The target was an anti-sigma factor from Rhodococcus.

Target sequence: MTRAITPEPNVDGDESAIELGVHADASQLSVTRAVAATLAAQEDFDIDSIADIRLAIDEACSRLIVRATPGARMVCRFVPSDTEIHVAVTTTTIDRAALDANGFGWHVLNALTDSVSTYQSEAADGVITTTIEFSKRKHGWDE

Starting minibinder: NSEEDKKEAMALLLELFIEAVERGDRAAIRELAKLYRIYVRNGGDFKDLLEKLRKFREIFRSQ

The predicted pose of the binder on its target:
């Protein structure tokens, strides 16, 4: 009897990444904020930066939820590093025009974070996936 | 009316947000972001939001 060894799909270079999957629904925002705040605190972000991260993820998620397809799942991916935390929020959305990338919410994200971007992709079956991502740098002592 | 209140709320949010960013006032930026979320999620009555924004403006500009 011969048994093939299946390669592991795991990617070792991303050991610190944490993913949170929730319904793309406003009722899930409190959990999303709590996870973001906990991870930022674990990474020794200061109180002001933790508040910024909480509001940024809430804004990113809220913008995606408005245009999410019925029953969509929303995945929040957190990647802390020595210098920053990178956050990406992804869900399936109704169309490409769902995001107002130049509206007030975009300015909020830019003001609370050190970088923000958004992008969409369309699968062969017409499903549109939309991502909003941002990063927040760790504030060191520097006067 | 509700439509005029909504437009005034957005105008105040933008005006105050620009001022807060120019000052580098992160606490003000965060408070305005919370008020903006109320604006986005509001189903119809913007009077209470307008009152909060006007009170914020008074306090913020007295600093």
């Amino acid at each position: 009897m011969t048994r093939a060894i299946t390669p592991e799909p795991n990617v070792d270079g991303d050991e610190s990444a944490i993913e949170l999957g929730v319904h793309a629904d406003a009722s899930q925002l409190s959990v999303t904020r709590a996870v973001a705040a906990t991870l930022a605190a674990q990474e020794d972000f200061d109180i002001d930066s933790i508040a910024d991260i909480r509001l940024a993820i809430d804004e990113a998620c809220s913008r995606l939820i408005v245009r999410a397809t019925p029953g969509a799942r929303m995945v929040c991916r957190f990647v802390p590093s020595d210098t920053e935390i990178h956050v990406a929020v992804t869900t399936t959305t109704i169309d490409r025009a769902a995001l107002d990338a130049n509206g007030f919410g975009w300015h909020v994200l830019n003001a609370l974070t050190d970088s923000v971007s958004t992008y969409q992709s369309e699968a062969a079956d017409g499903v549109i996936t939309t991502t909003i991502e941002f990063s927040k740098r760790k504030h060191g002592w520097d006067e | 009316n509700s439509e005029e209140d909504k437009k005034e709320a957005m105008a105040l949010l933008l005006e105050l947000f620009i001022e807060a960013v120019e000052r580098g006032d992160r606490a003000a930026i965060r408070e305005l972001a919370k008020l903006y979320r109320i604006y986005v999620r509001n189903g119809g009555d913007f009077k209470d939001l307008l009152e909060k924004l006007r009170k914020f403006r008074e306090i913020f500009r007295s600093q």

Every structure and every binding outcome described here was computed, and none was measured.

We begin with the binder mutant Phe17Tyr/Arg41Pro. Phe17, on the binder's first helix, lay against target Phe104, His107, Val108 and Ala111, while Arg41, on the second helix, had no steady partner. The result was a large predicted loss, with no reliable placement on the target. A hydroxyl may have suited that mostly nonpolar patch poorly, or proline may have disrupted the helix. The starting design remained our reference, the best design so far.

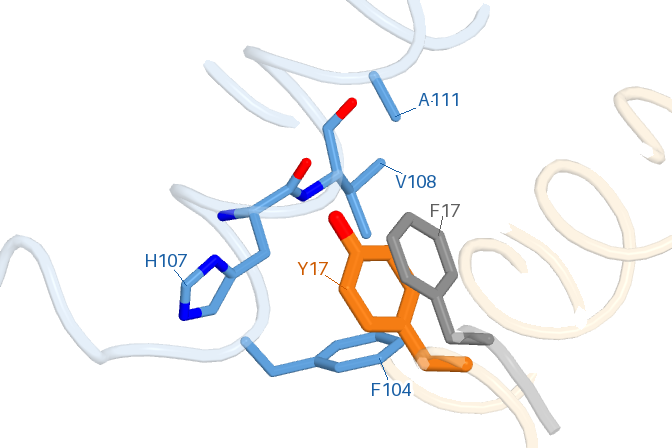
Phe17Tyr beside target Phe104, His107, Val108 and Ala111, with the old side chain gray, the new one orange and target residues blue. Only one of the repeated predictions is pictured each time, with dashes for its possible hydrogen bonds; only those that persist from model to model count as bonds in the text.

Ala33Thr changed a residue on the second helix that only grazed target Leu55, Val108 and Leu112. This replacement was predicted to boost binding. Threonine rested against Leu55 and Val108, probably filling space that alanine had left empty. Elsewhere, binder Arg26 gained packing with target Asp48 and a hydrogen bond to Ser49, and binder Arg41 formed a salt bridge with target Asp58. The mutant became the reference.

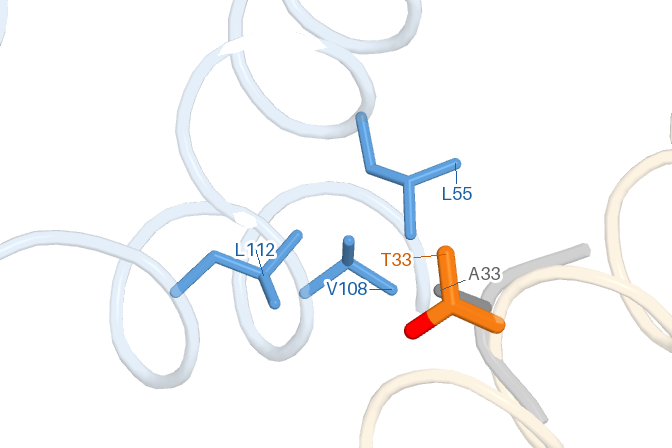
Ala33Thr with target Leu55, Val108 and Leu112.

Phe17Gln/Tyr36Leu replaced two aromatic residues. Phe17 covered the patch around target Phe104, and Tyr36 lay against target Glu59, Phe104, Gly105 and Val108, with a hydrogen bond to Glu59. The mutant came out far behind in the prediction, and its position was uncertain. Glutamine brought polarity to a greasy surface and leucine could not make the hydrogen bond, so either could have been responsible.

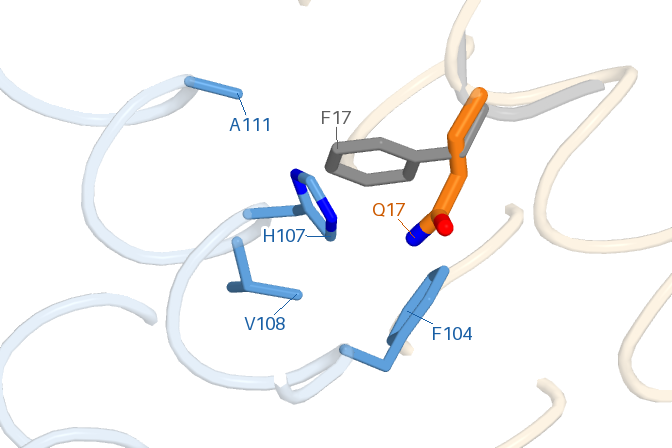
Phe17Gln, overlaid on the reference pose, with target Phe104, His107, Val108 and Ala111.

In Leu13Tyr/Arg41Lys, the original leucine, on the first helix, touched target Phe104. Arg41 by now formed salt bridges with target Asp58 and Glu59 and a hydrogen bond with Ser62. The modelled interaction got much weaker, leaving no dependable complex. Tyrosine may have been too bulky, and lysine, though still positive, lacked arginine's reach and broad hydrogen-bonding head. The two effects could not be separated here.

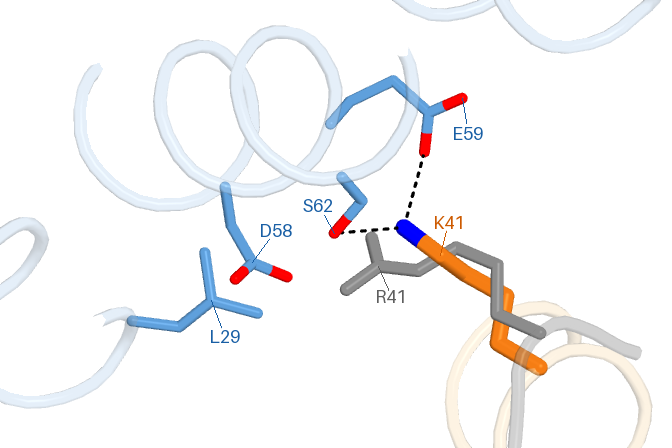
Arg41Lys with target Leu29, Asp58, Glu59 and Ser62.

Leu13Arg/Ile29Leu altered the leucine beside target Phe104 and a second-helix isoleucine that touched target Ala111. It scored far below the reference in the prediction and could not be placed with confidence. A charge in a nonpolar contact was a plausible cause, although the change of branching at position 29 could also have mattered.

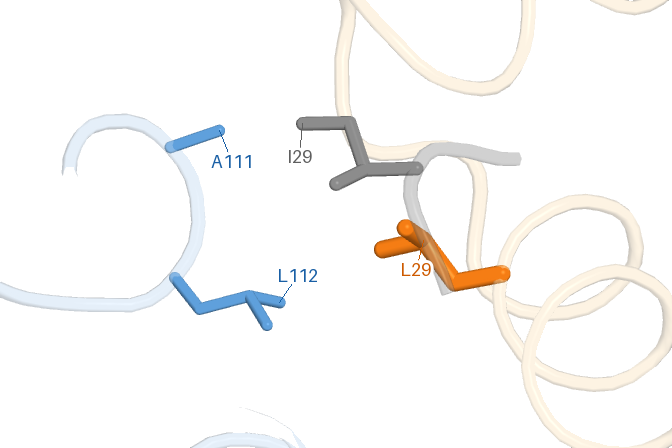
Ile29Leu, overlaid on the reference pose, with target Ala111 and Leu112.

Phe17Ile/Arg26Gln involved both helices. Phe17 sat on its largely nonpolar patch, while Arg26 leaned on target Asp48, hydrogen-bonded to Ser49 and made a salt bridge with Asp52, despite the like charge of target Lys136 nearby. The pair was predicted to diminish binding sharply, and no clear binding mode emerged. Isoleucine kept the hydrophobicity without the flat ring, and glutamine gave up the charge. Either might have been costly.

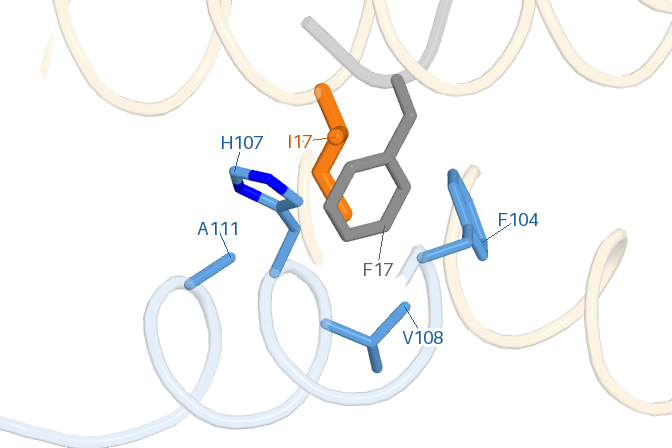
Phe17Ile with target Phe104, His107, Val108 and Ala111.

Next came Val21Ala/Arg26Val. Val21, on the first helix, just brushed target Ala111, whereas Arg26 engaged target Asp48, Ser49 and Asp52. A large predicted loss followed, without a trustworthy pose. Losing the arginine's polar contacts seemed the likelier explanation, but trimming Val21 was not tested alone.

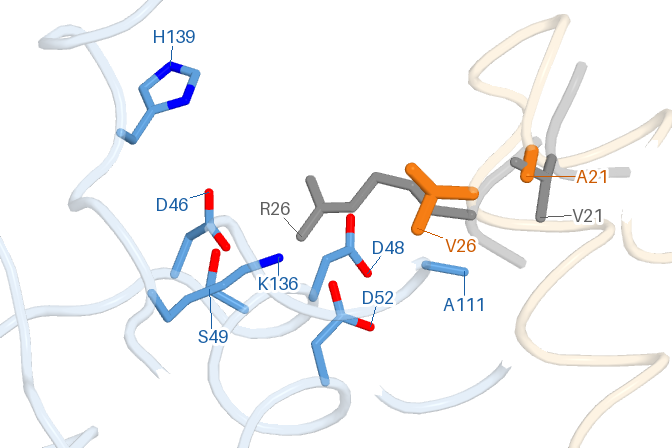
Arg26Val and Val21Ala with target Asp46, Asp48, Ser49, Asp52, Ala111, Lys136 and His139.

Leu13Gln/Phe17Met changed two residues a helical turn apart, both touching target Phe104. In the prediction this mutant came out well behind, with its placement unresolved. A polar amide and a flexible chain together probably covered the target's ring less snugly than leucine and phenylalanine had.

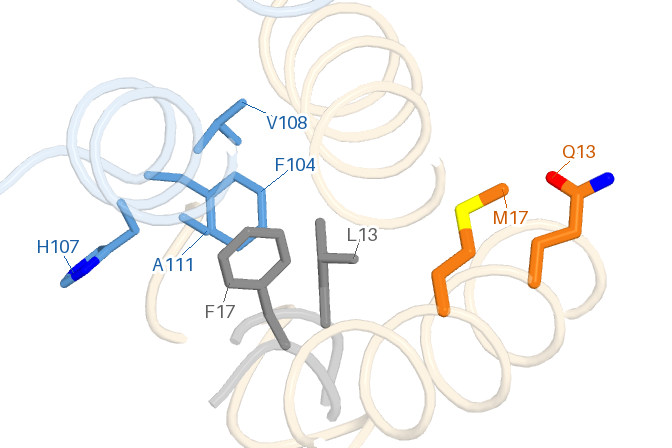
Phe17Met and Leu13Gln, overlaid on the reference pose, with target Phe104, His107, Val108 and Ala111.

Arg41Glu, on its own, reversed the charge of the residue that reached target Asp58, Glu59 and Ser62. The modelled interaction became far weaker, and no convincing complex formed. Glutamate would have lost both salt bridges and faced two other carboxylates, which suggested that this site favored a positive charge.

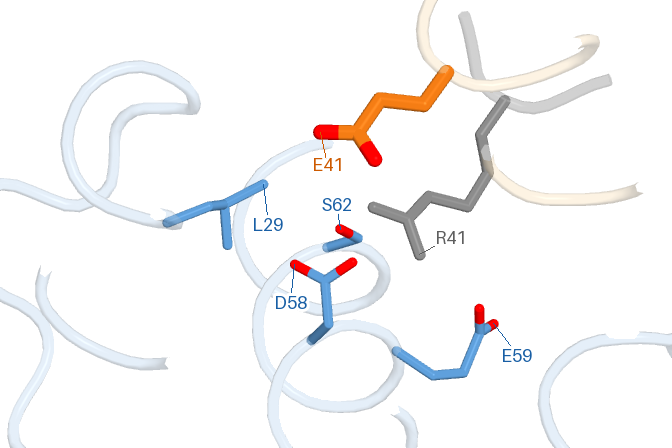
Arg41Glu with target Leu29, Asp58, Glu59 and Ser62.

Leu13Tyr was then tried singly, at the contact with target Phe104. It was predicted to diminish binding greatly, with no settled pose. This replacement was therefore enough for a large loss without Arg41Lys. Taken with the arginine and glutamine mutants, it suggested that position 13 preferred a compact, nonpolar side chain.

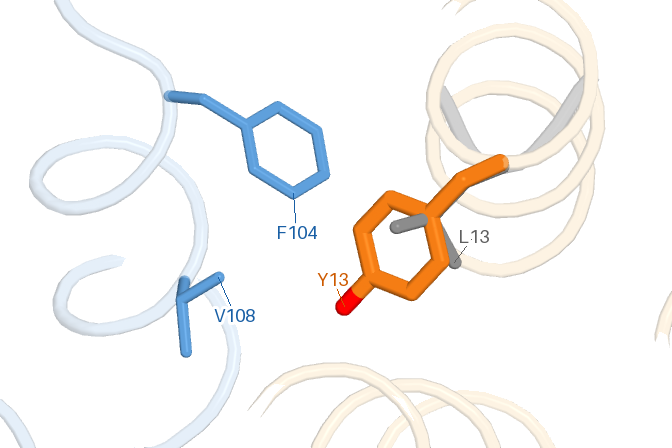
Leu13Tyr with target Phe104 and Val108.

Arg26Glu/Thr33Arg took out the arginine paired with target Asp52 and the threonine resting on target Leu55 and Val108. The computed complex scored far below the reference and had no reliable geometry. Glutamate would have faced target Asp48 and Asp52, and arginine would have crowded a small nonpolar space, so both were suspects.

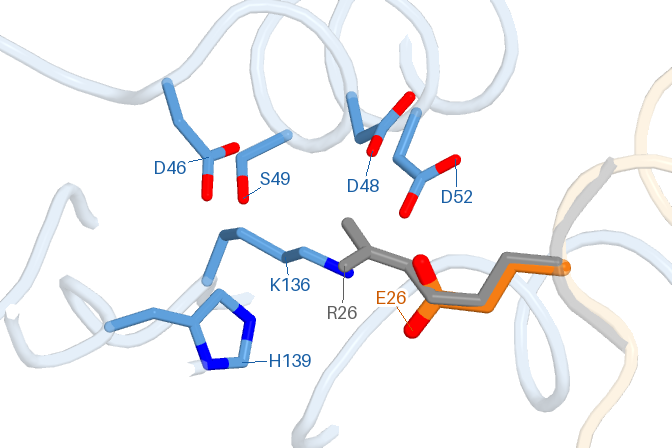
Arg26Glu, overlaid on the reference pose, with target Asp46, Asp48, Ser49, Asp52, Lys136 and His139.

Phe17Pro was a single replacement of the ring that contacted target Phe104, His107, Val108 and Ala111. It brought a large predicted loss and left the binder's position in doubt. Proline removed the ring and probably distorted the first helix as well, so even this mutant did not measure the ring's contribution cleanly.

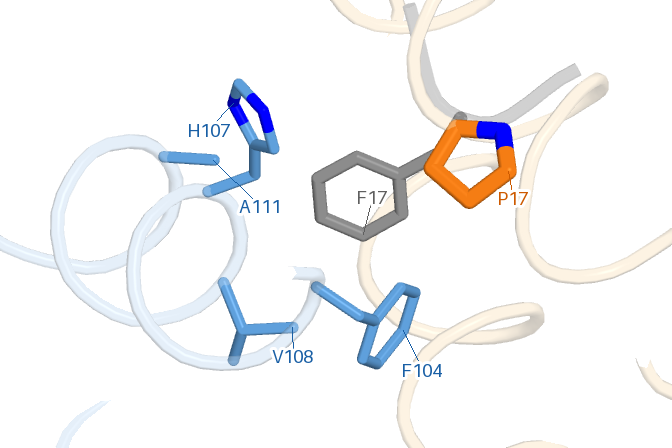
Phe17Pro with target Phe104, His107, Val108 and Ala111.

Then came Ile18Phe/Arg37Met. Ile18, on the first helix, had no lasting contact with the target. Arg37, on the second, had paired with target Asp58 in the starting design, but in the current reference it simply sat near two positive target residues, Arg33 and Arg54. The modelled interaction got much stronger. Phe18 reached target His107, and Met37 settled against target Leu55 and Asp58. Added ring contact and relief of charge repulsion could both have helped. The pair was carried forward as the new reference.

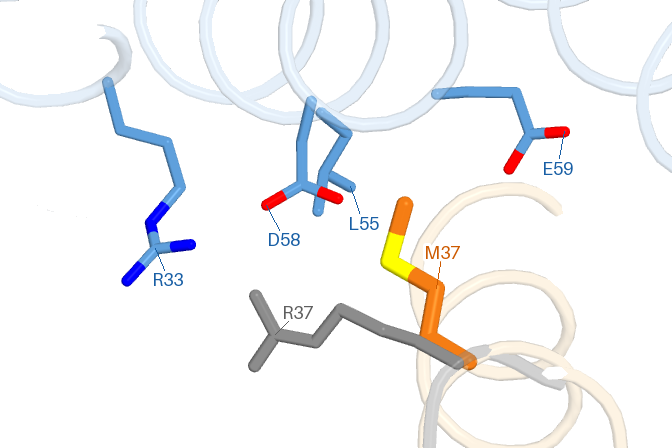
Arg37Met with target Arg33, Leu55, Asp58 and Glu59.

Asn1Ser/Asp45Pro changed two binder loop residues, neither in steady contact with the target. This mutant came out ahead in the prediction. Neither new residue made a steady contact either, so the interface did not explain the gain, although proline might have stiffened its loop. Both replacements entered the reference.

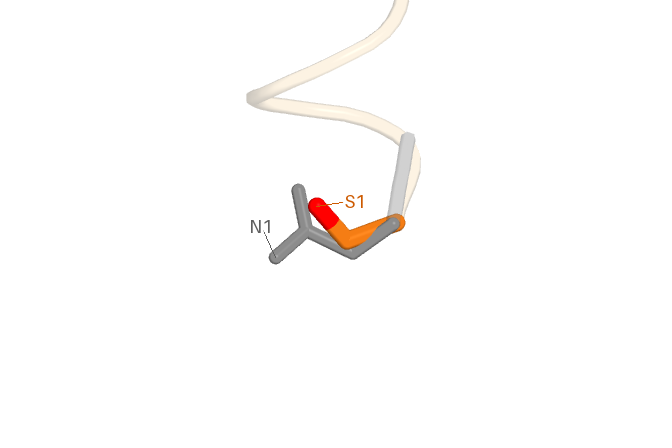
Asn1Ser, with no target residue near enough to be drawn.

Phe17Tyr/Tyr36Met added a hydroxyl to the ring lying on target Phe104, His107, Val108 and Ala111, and replaced the tyrosine that hydrogen-bonded to target Glu59 and also touched Phe104. Binding was predicted to diminish steeply, and the pose became unreliable. Methionine, like leucine earlier, offered neither ring nor hydroxyl at position 36, but the change at position 17 could equally have been the cause.

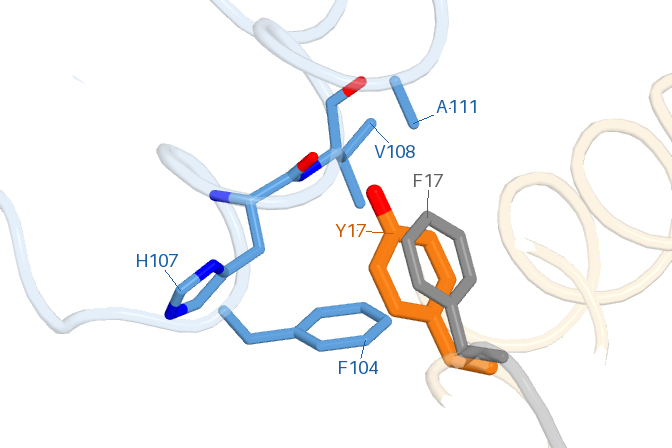
Phe17Tyr with target Phe104, His107, Val108 and Ala111.

Thr33Ala/Met37Arg restored two starting residues. Thr33 had rested on target Leu55 and Val108, and Met37 on target Leu55, Asp58 and Glu59. The prediction showed a large loss. Ala33 kept only Val108, and Arg37 again sat near target Arg33. Binder Tyr36 lost its hydrogen bond to target Glu59 and its contact with Val108, and binder Arg26 no longer leaned on target Asp48. New contacts from binder Ile29 to target Ala111 and Leu112, and from binder Arg30 to Leu112, did not compensate. Since Phe18 was still present, positions 33 and 37 together appeared to matter, probably through packing on Leu55 and avoidance of like charges.

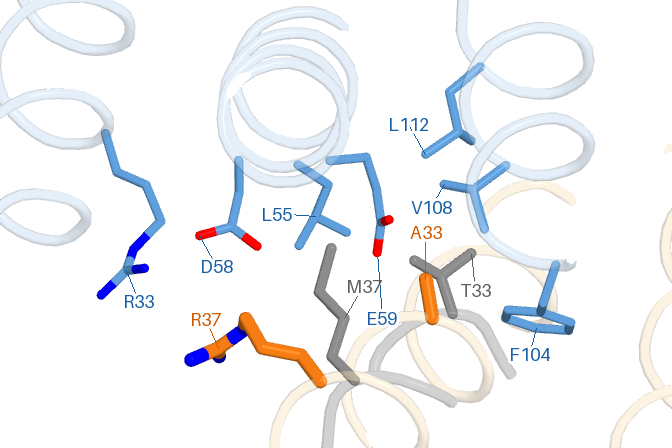
Met37Arg and Thr33Ala with target Arg33, Leu55, Asp58, Glu59, Phe104, Val108 and Leu112.

Leu13Met/Met37Tyr replaced the leucine against target Phe104 and the methionine across target Leu55, Asp58 and Glu59. The modelled complex scored far below the reference, with no well-defined arrangement. Methionine may have lacked leucine's branched shape, or tyrosine may have been too broad and rigid for position 37. The reference stayed as it was.

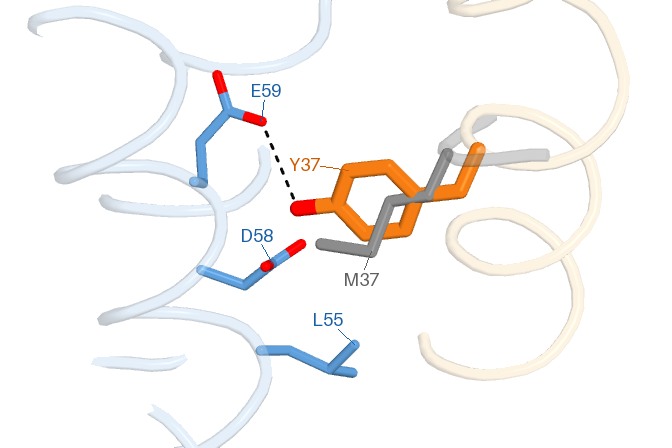
Met37Tyr with target Leu55, Asp58 and Glu59.

The best design overall thus carried Asn1Ser/Ile18Phe/Ala33Thr/Arg37Met/Asp45Pro. It came out far ahead of the start in the prediction, with a confidently modelled interface.

Its sequence was: SSEEDKKEAMALLLELFFEAVERGDRAAIRELTKLYMIYVRNGGPFKDLLEKLRKFREIFRSQ

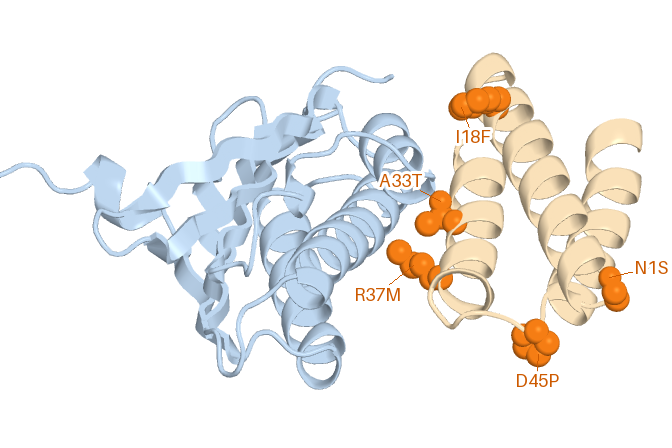
The whole final complex, with the target pale blue, the binder pale orange and side chains that differ from the start shown as orange spheres.

So what did this target want? The predictions favored nonpolar cover for its helical patch at Phe104, His107, Val108 and Ala111, supplied by binder Leu13, Leu14, Phe17 and Phe18. Binder Tyr36 linked that patch to target Glu59 through its ring and hydroxyl. Around target Leu55, they favored a small, branched threonine at binder position 33 and a flexible, neutral methionine at 37, with binder Lys34 alongside.

For the target's acidic residues, the predictions favored arginines: binder Arg26 and Arg30 at Asp48 and Asp52, and binder Arg41 at Asp58 and Glu59. The roles of Leu14, Arg30 and Lys34 rested on modelled contacts alone, since none was replaced.

The clearest things to avoid were tyrosine at binder position 13, proline at 17 and glutamate at 41, each of which alone caused a large predicted loss. Every other mutant that altered Leu13, Phe17, Arg26, Tyr36 or Arg41 also fell far behind, although those replacements came in pairs. Positive charge was not favored everywhere, either: at binder position 37, close to target Arg33 and Arg54, the predictions pointed toward a neutral side chain that packed.